# Substitutions in an antibody Fv against an ABM domain-containing protein

The target was an ABM domain-containing protein from Pseudomonadota.

Target sequence: MQKLSIIRFKPKPECFDEFVAGITAFNGSKHRIFHLMRSGDELHAIVIRNSEILTQDAADGVNWLDGQRHLLQEFDAINRHTIALSGDLIHSTIE

Starting Fv, numbered sequentially along each chain: VH: QVQLVQSGAEVKKPGASVKVSCKASGYTFTDDYTNWMRQAPGQGLEWMGWIDAKYRVTTYADKFQGRVTFTLDTSISTAYMELSRLRSDDTAVYYCAREEYKRGNWIIDKWGQGTLVTVSS VL: DVVMTQSPLSLPVTLGQPASISCRSSQSLLNGFLLNVLHWYLQKPGQSPQLLIYLASNRDWGVPDRFSGSGSGTDFTLKISRVEAEDVGVYYCMQNLHIPATFGQGTKLEIK

However plausible they seem, all structures and binding effects described here were computed rather than measured.

## Light-chain p.Leu34Asn

Predicted affinity fell sharply with light-chain p.Leu34Asn in CDR-L1. The leucine had rested against target Lys3, Leu54 and Ser86. The mutant could not be placed reliably on the target, so its contacts were unknown. Loss of nonpolar surface may have mattered in this background, and the starting design remained the parent sequence.

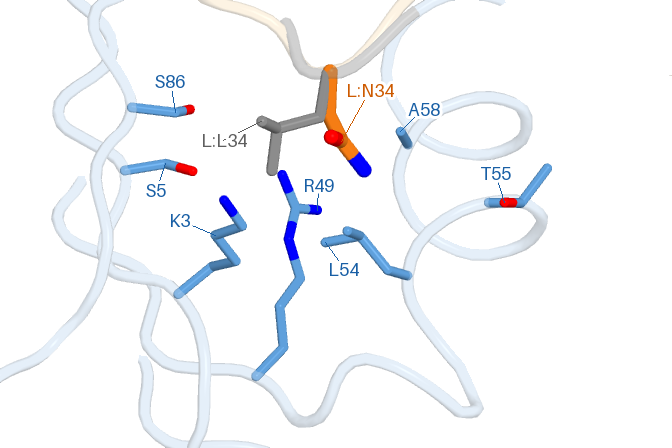
Light-chain p.Leu34Asn laid onto the parent's pose, with the old side chain gray, the new one orange, and target residues including Lys3, Leu54 and Ser86 blue. The close-ups each come from a single predicted structure, whose polar contacts are dashed; the text follows the consensus of the predictions, so the two can differ.

## Heavy-chain p.Glu100Pro and light-chain p.Phe33Tyr

Heavy-chain p.Glu100Pro with light-chain p.Phe33Tyr was disfavored by the calculation. Neither residue at heavy-chain position 100 held a lasting target contact. The tyrosine kept phenylalanine's packing against target Val62, Thr82 and Ala84 and added hydrogen bonds to Thr82, but heavy-chain Tyr101 and Trp106 lost hydrogen bonds to the target backbone. Proline may have distorted CDR-H3, although neither substitution was tested alone. Both were dropped.

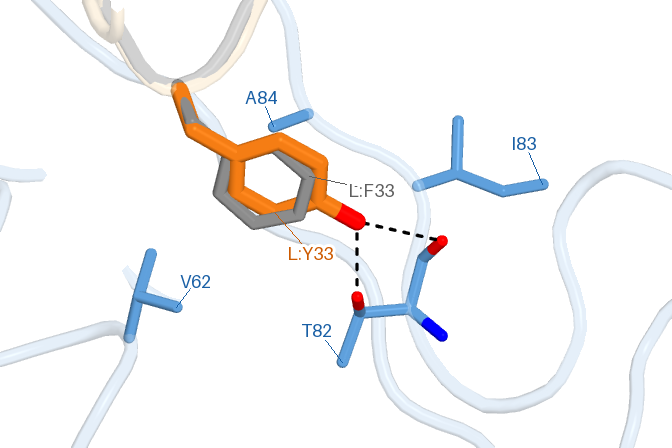
Light-chain p.Phe33Tyr beside target Val62, Thr82, Ile83 and Ala84.

## Heavy-chain p.Gly104Glu

With heavy-chain p.Gly104Glu in CDR-H3, predicted affinity rose. Glycine had only grazed target Val62 and Asp66. Glutamate packed against target Val62 and Leu65, hydrogen-bonded to Thr82 and formed a salt bridge with Arg69, while heavy-chain Arg103 gained a salt bridge to target Asp66.

Filling this partly polar site apparently outweighed both the like charge of nearby target Asp66 and a lost salt bridge between heavy-chain Asp52 and target Arg80. This mutant became the parent sequence.

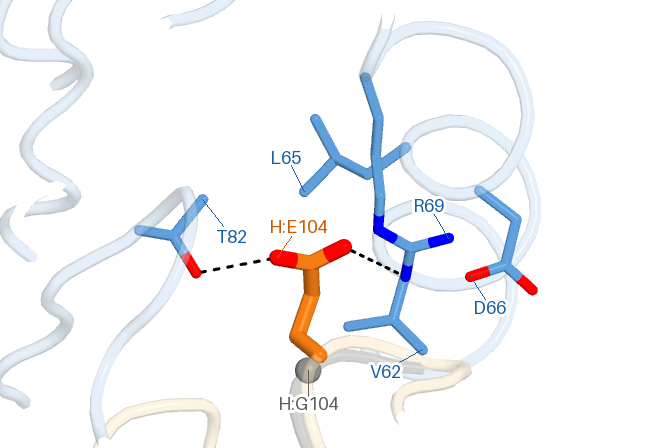
Heavy-chain p.Gly104Glu among target Val62, Leu65, Asp66, Arg69 and Thr82.

## Heavy-chain p.Glu104Ile

Heavy-chain p.Glu104Ile lowered predicted affinity. Isoleucine lay against target Val62, Leu65 and Thr82, but could form neither the hydrogen bond to Thr82 nor the salt bridge with Arg69. Nonpolar packing alone seemed unable to replace a polar tip, and glutamate stayed.

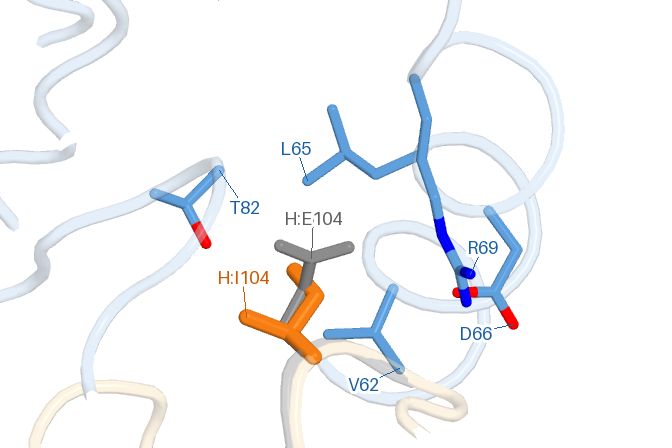
Heavy-chain p.Glu104Ile with target Val62, Leu65, Arg69 and Thr82.

## Heavy-chain p.Ala53Leu and p.Arg103Gly

The pairing of heavy-chain p.Ala53Leu and p.Arg103Gly was disfavored by the calculation. Position 53, in CDR-H2, had no persistent target contact before or after. In CDR-H3, glycine kept the backbone hydrogen bond to target Asp66 but gave up arginine's packing against Val62 and Asn63, hydrogen bond to Asn63 and salt bridge with Asp66. Heavy-chain Glu104 also lost its salt bridge. Removing arginine was the likelier cause, though the pair could not establish that, and neither substitution was kept.

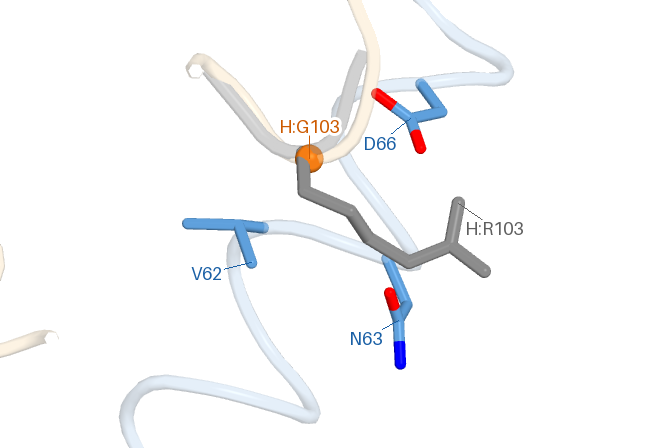
Heavy-chain p.Arg103Gly near target Val62, Asn63 and Asp66.

## Light-chain p.Asn36Ser

Light-chain p.Asn36Ser in CDR-L1 raised predicted affinity. Neither side chain engaged the target steadily. Elsewhere, light-chain Leu35 gained packing against target Ala59, and heavy-chain Asp31 lost its backbone hydrogen bond to target Arg80. The smaller residue may have let the loop settle differently, but the contacts gave no clear explanation. Serine was carried forward in the parent sequence.

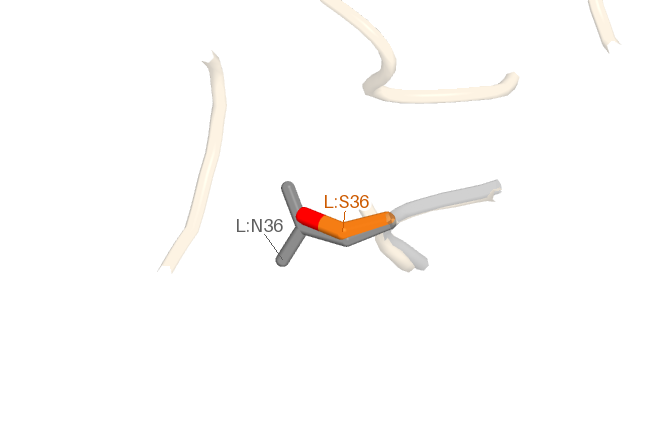
Light-chain p.Asn36Ser, with no target residue close enough to be drawn.

## Heavy-chain p.Glu104Phe

After heavy-chain p.Glu104Phe, predicted affinity fell steeply. The ring touched target Leu65, Asp66, Arg69, Leu72, His81 and Thr82, yet glutamate's hydrogen bond and salt bridge disappeared, as did the salt bridge from heavy-chain Arg103 to target Asp66. A bulky ring probably crowded polar groups without offering them partners, so broader contact brought no benefit. The parent sequence was retained.

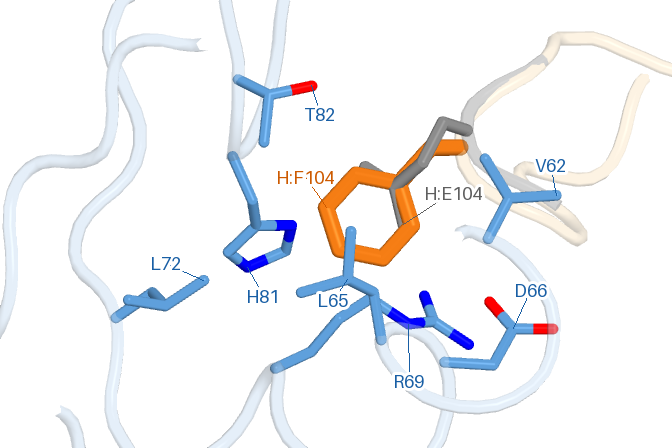
Heavy-chain p.Glu104Phe amid target Leu65, Asp66, Arg69, Leu72, His81 and Thr82.

## Heavy-chain p.Lys102His and light-chain p.Leu35Val

Combining heavy-chain p.Lys102His with light-chain p.Leu35Val reduced predicted affinity. The CDR-H3 lysine had only brushed target Asp66 and Arg69. Histidine hydrogen-bonded to that aspartate, which lost its salt bridge with heavy-chain Arg103. In CDR-L1, the shorter valine still reached target Ala58 and Val62 but no longer Ala59. Either loss could have contributed, and both substitutions were discarded.

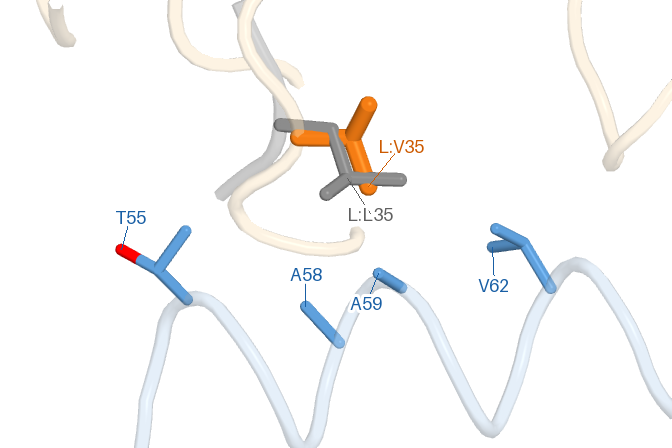
Light-chain p.Leu35Val facing target Thr55, Ala58, Ala59 and Val62.

## Heavy-chain p.Arg103Tyr

Heavy-chain p.Arg103Tyr was disfavored by the calculation. Tyrosine preserved the packing against target Val62 and Asn63 and the backbone hydrogen bond to Asp66, but not the hydrogen bond to Asn63 or the salt bridge with Asp66. Heavy-chain Glu104 also lost its pairing with target Arg69. The position appeared to need arginine's charged, hydrogen-bonding end as well as its bulk, and arginine remained.

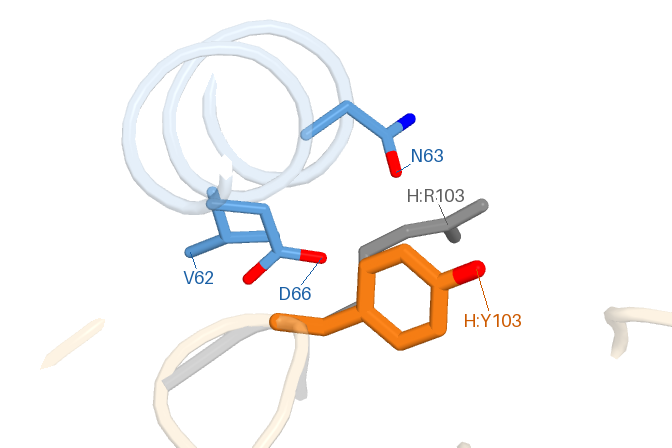
Heavy-chain p.Arg103Tyr alongside target Val62, Asn63 and Asp66.

## Light-chain p.Gly32Leu

Light-chain p.Gly32Leu in CDR-L1 caused a large fall in predicted affinity. Glycine had formed a backbone-to-backbone hydrogen bond with Ser86 in a target strand. Leucine lost this bond, although it kept another to Ser86 and packed against target Ala84 and Leu85. Light-chain Phe33 also lost contact with target Ile7 and Val62. A side chain here probably hindered the loop's close fit to the strand, and the parent sequence kept glycine.

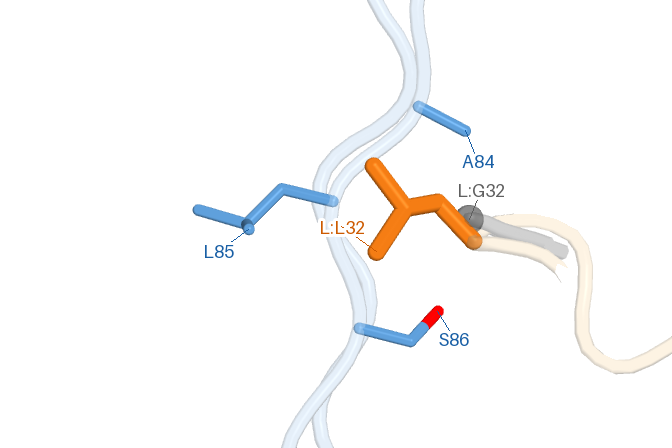
Light-chain p.Gly32Leu next to target Ala84, Leu85 and Ser86.

## Heavy-chain p.Tyr33Met and p.Glu104Asn

When heavy-chain p.Tyr33Met and p.Glu104Asn were made together, predicted affinity fell. In CDR-H1, methionine traded tyrosine's hydrogen bond to the target Ala77 backbone for packing against Ile78. Asparagine still hydrogen-bonded to target Thr82 but lacked glutamate's contact with Leu65 and salt bridge with Arg69. It may have been too short, though its effect could not be separated from methionine's. Neither was adopted.

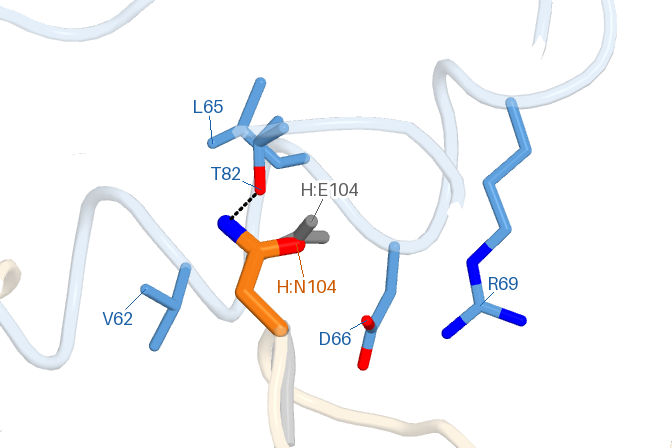
Heavy-chain p.Glu104Asn with target Val62, Leu65, Arg69 and Thr82.

## Heavy-chain p.Lys102Asn

The heavy-chain p.Lys102Asn mutant was strongly disfavored by the calculation. Both side chains made only glancing contact with target Asp66 and Arg69. As in the histidine-containing mutant, heavy-chain Arg103 lost its salt bridge to target Asp66, suggesting that lysine supported its neighbor through charge or loop shape. The contacts did not fully explain so large an effect. Lysine was kept.

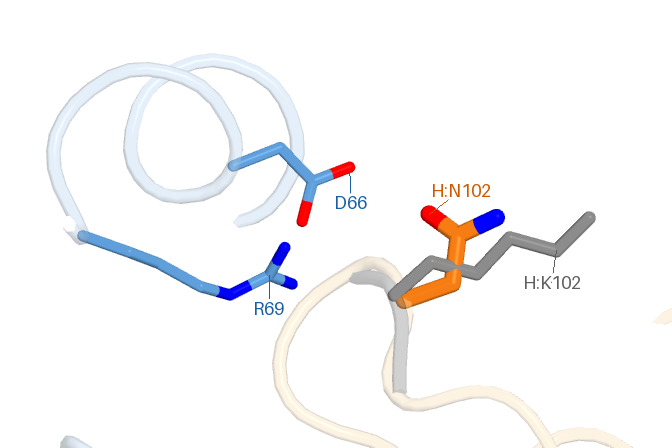
Heavy-chain p.Lys102Asn near target Asp66 and Arg69.

## Heavy-chain p.Trp50Tyr and light-chain p.Gly32Thr

Together, heavy-chain p.Trp50Tyr and light-chain p.Gly32Thr sent predicted affinity sharply down. The CDR-H2 tryptophan's faint contact with target Ile78 vanished. Threonine packed against target Ala84 and hydrogen-bonded to its backbone but, like leucine, lost the backbone-to-backbone bond with Ser86. This fitted a need for glycine, although the heavy-chain substitution may have shared the blame. The parent sequence stood.

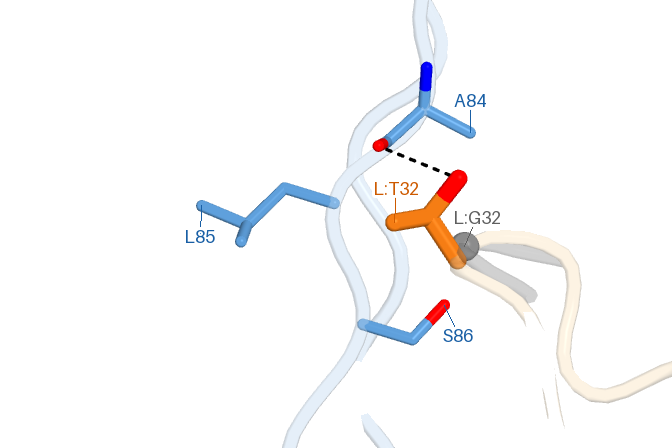
Light-chain p.Gly32Thr beside target Ala84, Leu85 and Ser86.

## Heavy-chain p.Glu104Gln

Heavy-chain p.Glu104Gln left predicted affinity essentially unchanged. Glutamine kept the packing against target Val62 and Leu65 and the hydrogen bond to Thr82, while shedding both the attraction to Arg69 and the repulsion from Asp66. Those charge effects may have roughly cancelled, implying that length and hydrogen bonding mattered most. Glutamate stayed in the parent sequence.

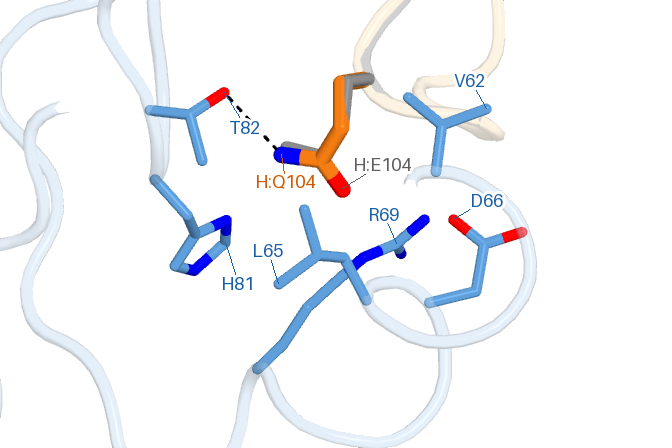
Heavy-chain p.Glu104Gln among target Val62, Leu65, Asp66, Arg69 and Thr82.

## Heavy-chain p.Tyr33Ala and light-chain p.Leu34Asn

Heavy-chain p.Tyr33Ala with light-chain p.Leu34Asn was favored by the calculation. Alanine gave up tyrosine's hydrogen bond to the target Ala77 backbone, and heavy-chain Trp106 gained one there. Asparagine retained contact with target Leu54 but not Lys3 or Ser86. Heavy-chain Asp31 regained its backbone hydrogen bond to target Arg80, and heavy-chain Lys54 packed against target Glu74.

Removing the ring may have let the heavy-chain loops settle against the target, but neither substitution could be credited alone. The same light-chain substitution had been strongly disfavored in the starting design, so its effect appeared to depend on the surrounding sequence. Both were carried forward.

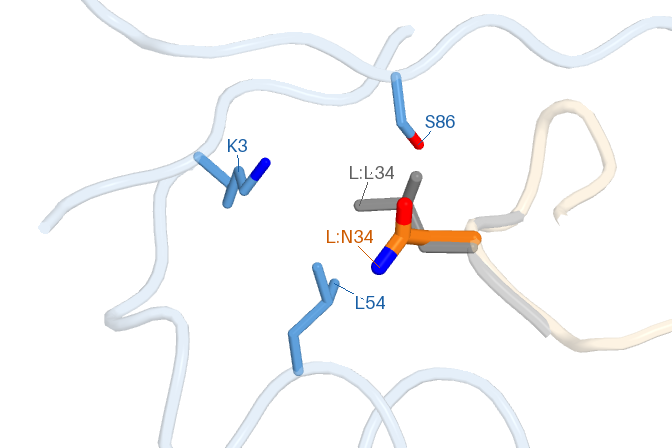
Light-chain p.Leu34Asn with target Lys3, Leu54 and Ser86.

## The resulting Fv

The best design combined heavy-chain p.Tyr33Ala and p.Gly104Glu with light-chain p.Leu34Asn and p.Asn36Ser. Its predicted affinity was far above that of the start, and its interface was modelled with confidence.

Final sequence: VH: QVQLVQSGAEVKKPGASVKVSCKASGYTFTDDATNWMRQAPGQGLEWMGWIDAKYRVTTYADKFQGRVTFTLDTSISTAYMELSRLRSDDTAVYYCAREEYKRENWIIDKWGQGTLVTVSS VL: DVVMTQSPLSLPVTLGQPASISCRSSQSLLNGFNLSVLHWYLQKPGQSPQLLIYLASNRDWGVPDRFSGSGSGTDFTLKISRVEAEDVGVYYCMQNLHIPATFGQGTKLEIK

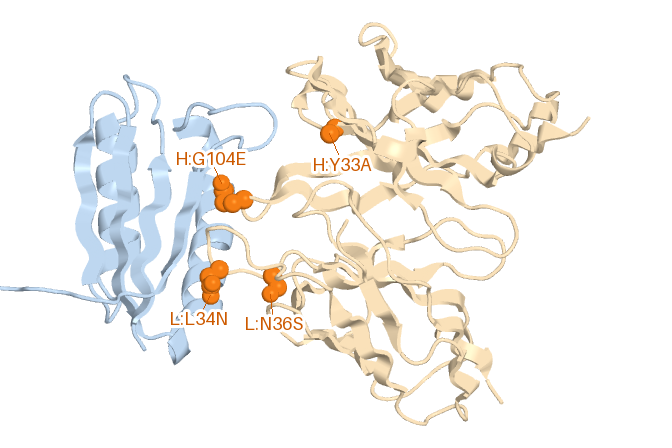
The whole final complex, with the target pale blue, the binder pale orange and the side chains that differ from the start as orange spheres.

## What the predictions favored against this target

CDR-H3 carried much of the modelled interface. At heavy-chain position 104, the predictions favored glutamate or glutamine, long enough to reach target Val62 and Leu65 and able to hydrogen-bond to Thr82. The salt bridge to target Arg69 seemed dispensable and was absent from the final model. Heavy-chain position 103 did best with arginine, facing target Asn63 and Asp66, and its neighbor at 102 with lysine, despite little direct contact.

In CDR-L1, the calculation favored light-chain Gly32 for backbone pairing with target Leu85 and Ser86. Light-chain Phe33 and Leu35 supplied nonpolar packing around target Ile7, Ala58, Ala59, Val62 and Ala84. The target loop from Glu74 to Arg80 was held by heavy-chain residues including Lys54, Tyr55, Tyr101 and Trp106, whose charged and aromatic side chains were never varied. Light-chain Ser36 apparently helped indirectly, while heavy-chain Ala33 and light-chain Asn34 were favored as a pair in the later background.

The predictions argued against glycine or a nonpolar side chain at heavy-chain position 104, especially a bulky ring, against removing the positive charges at heavy-chain positions 102 and 103, and against adding a side chain at light-chain position 32. At these sites, new contacts did not make up for the loss of well-placed polar ones.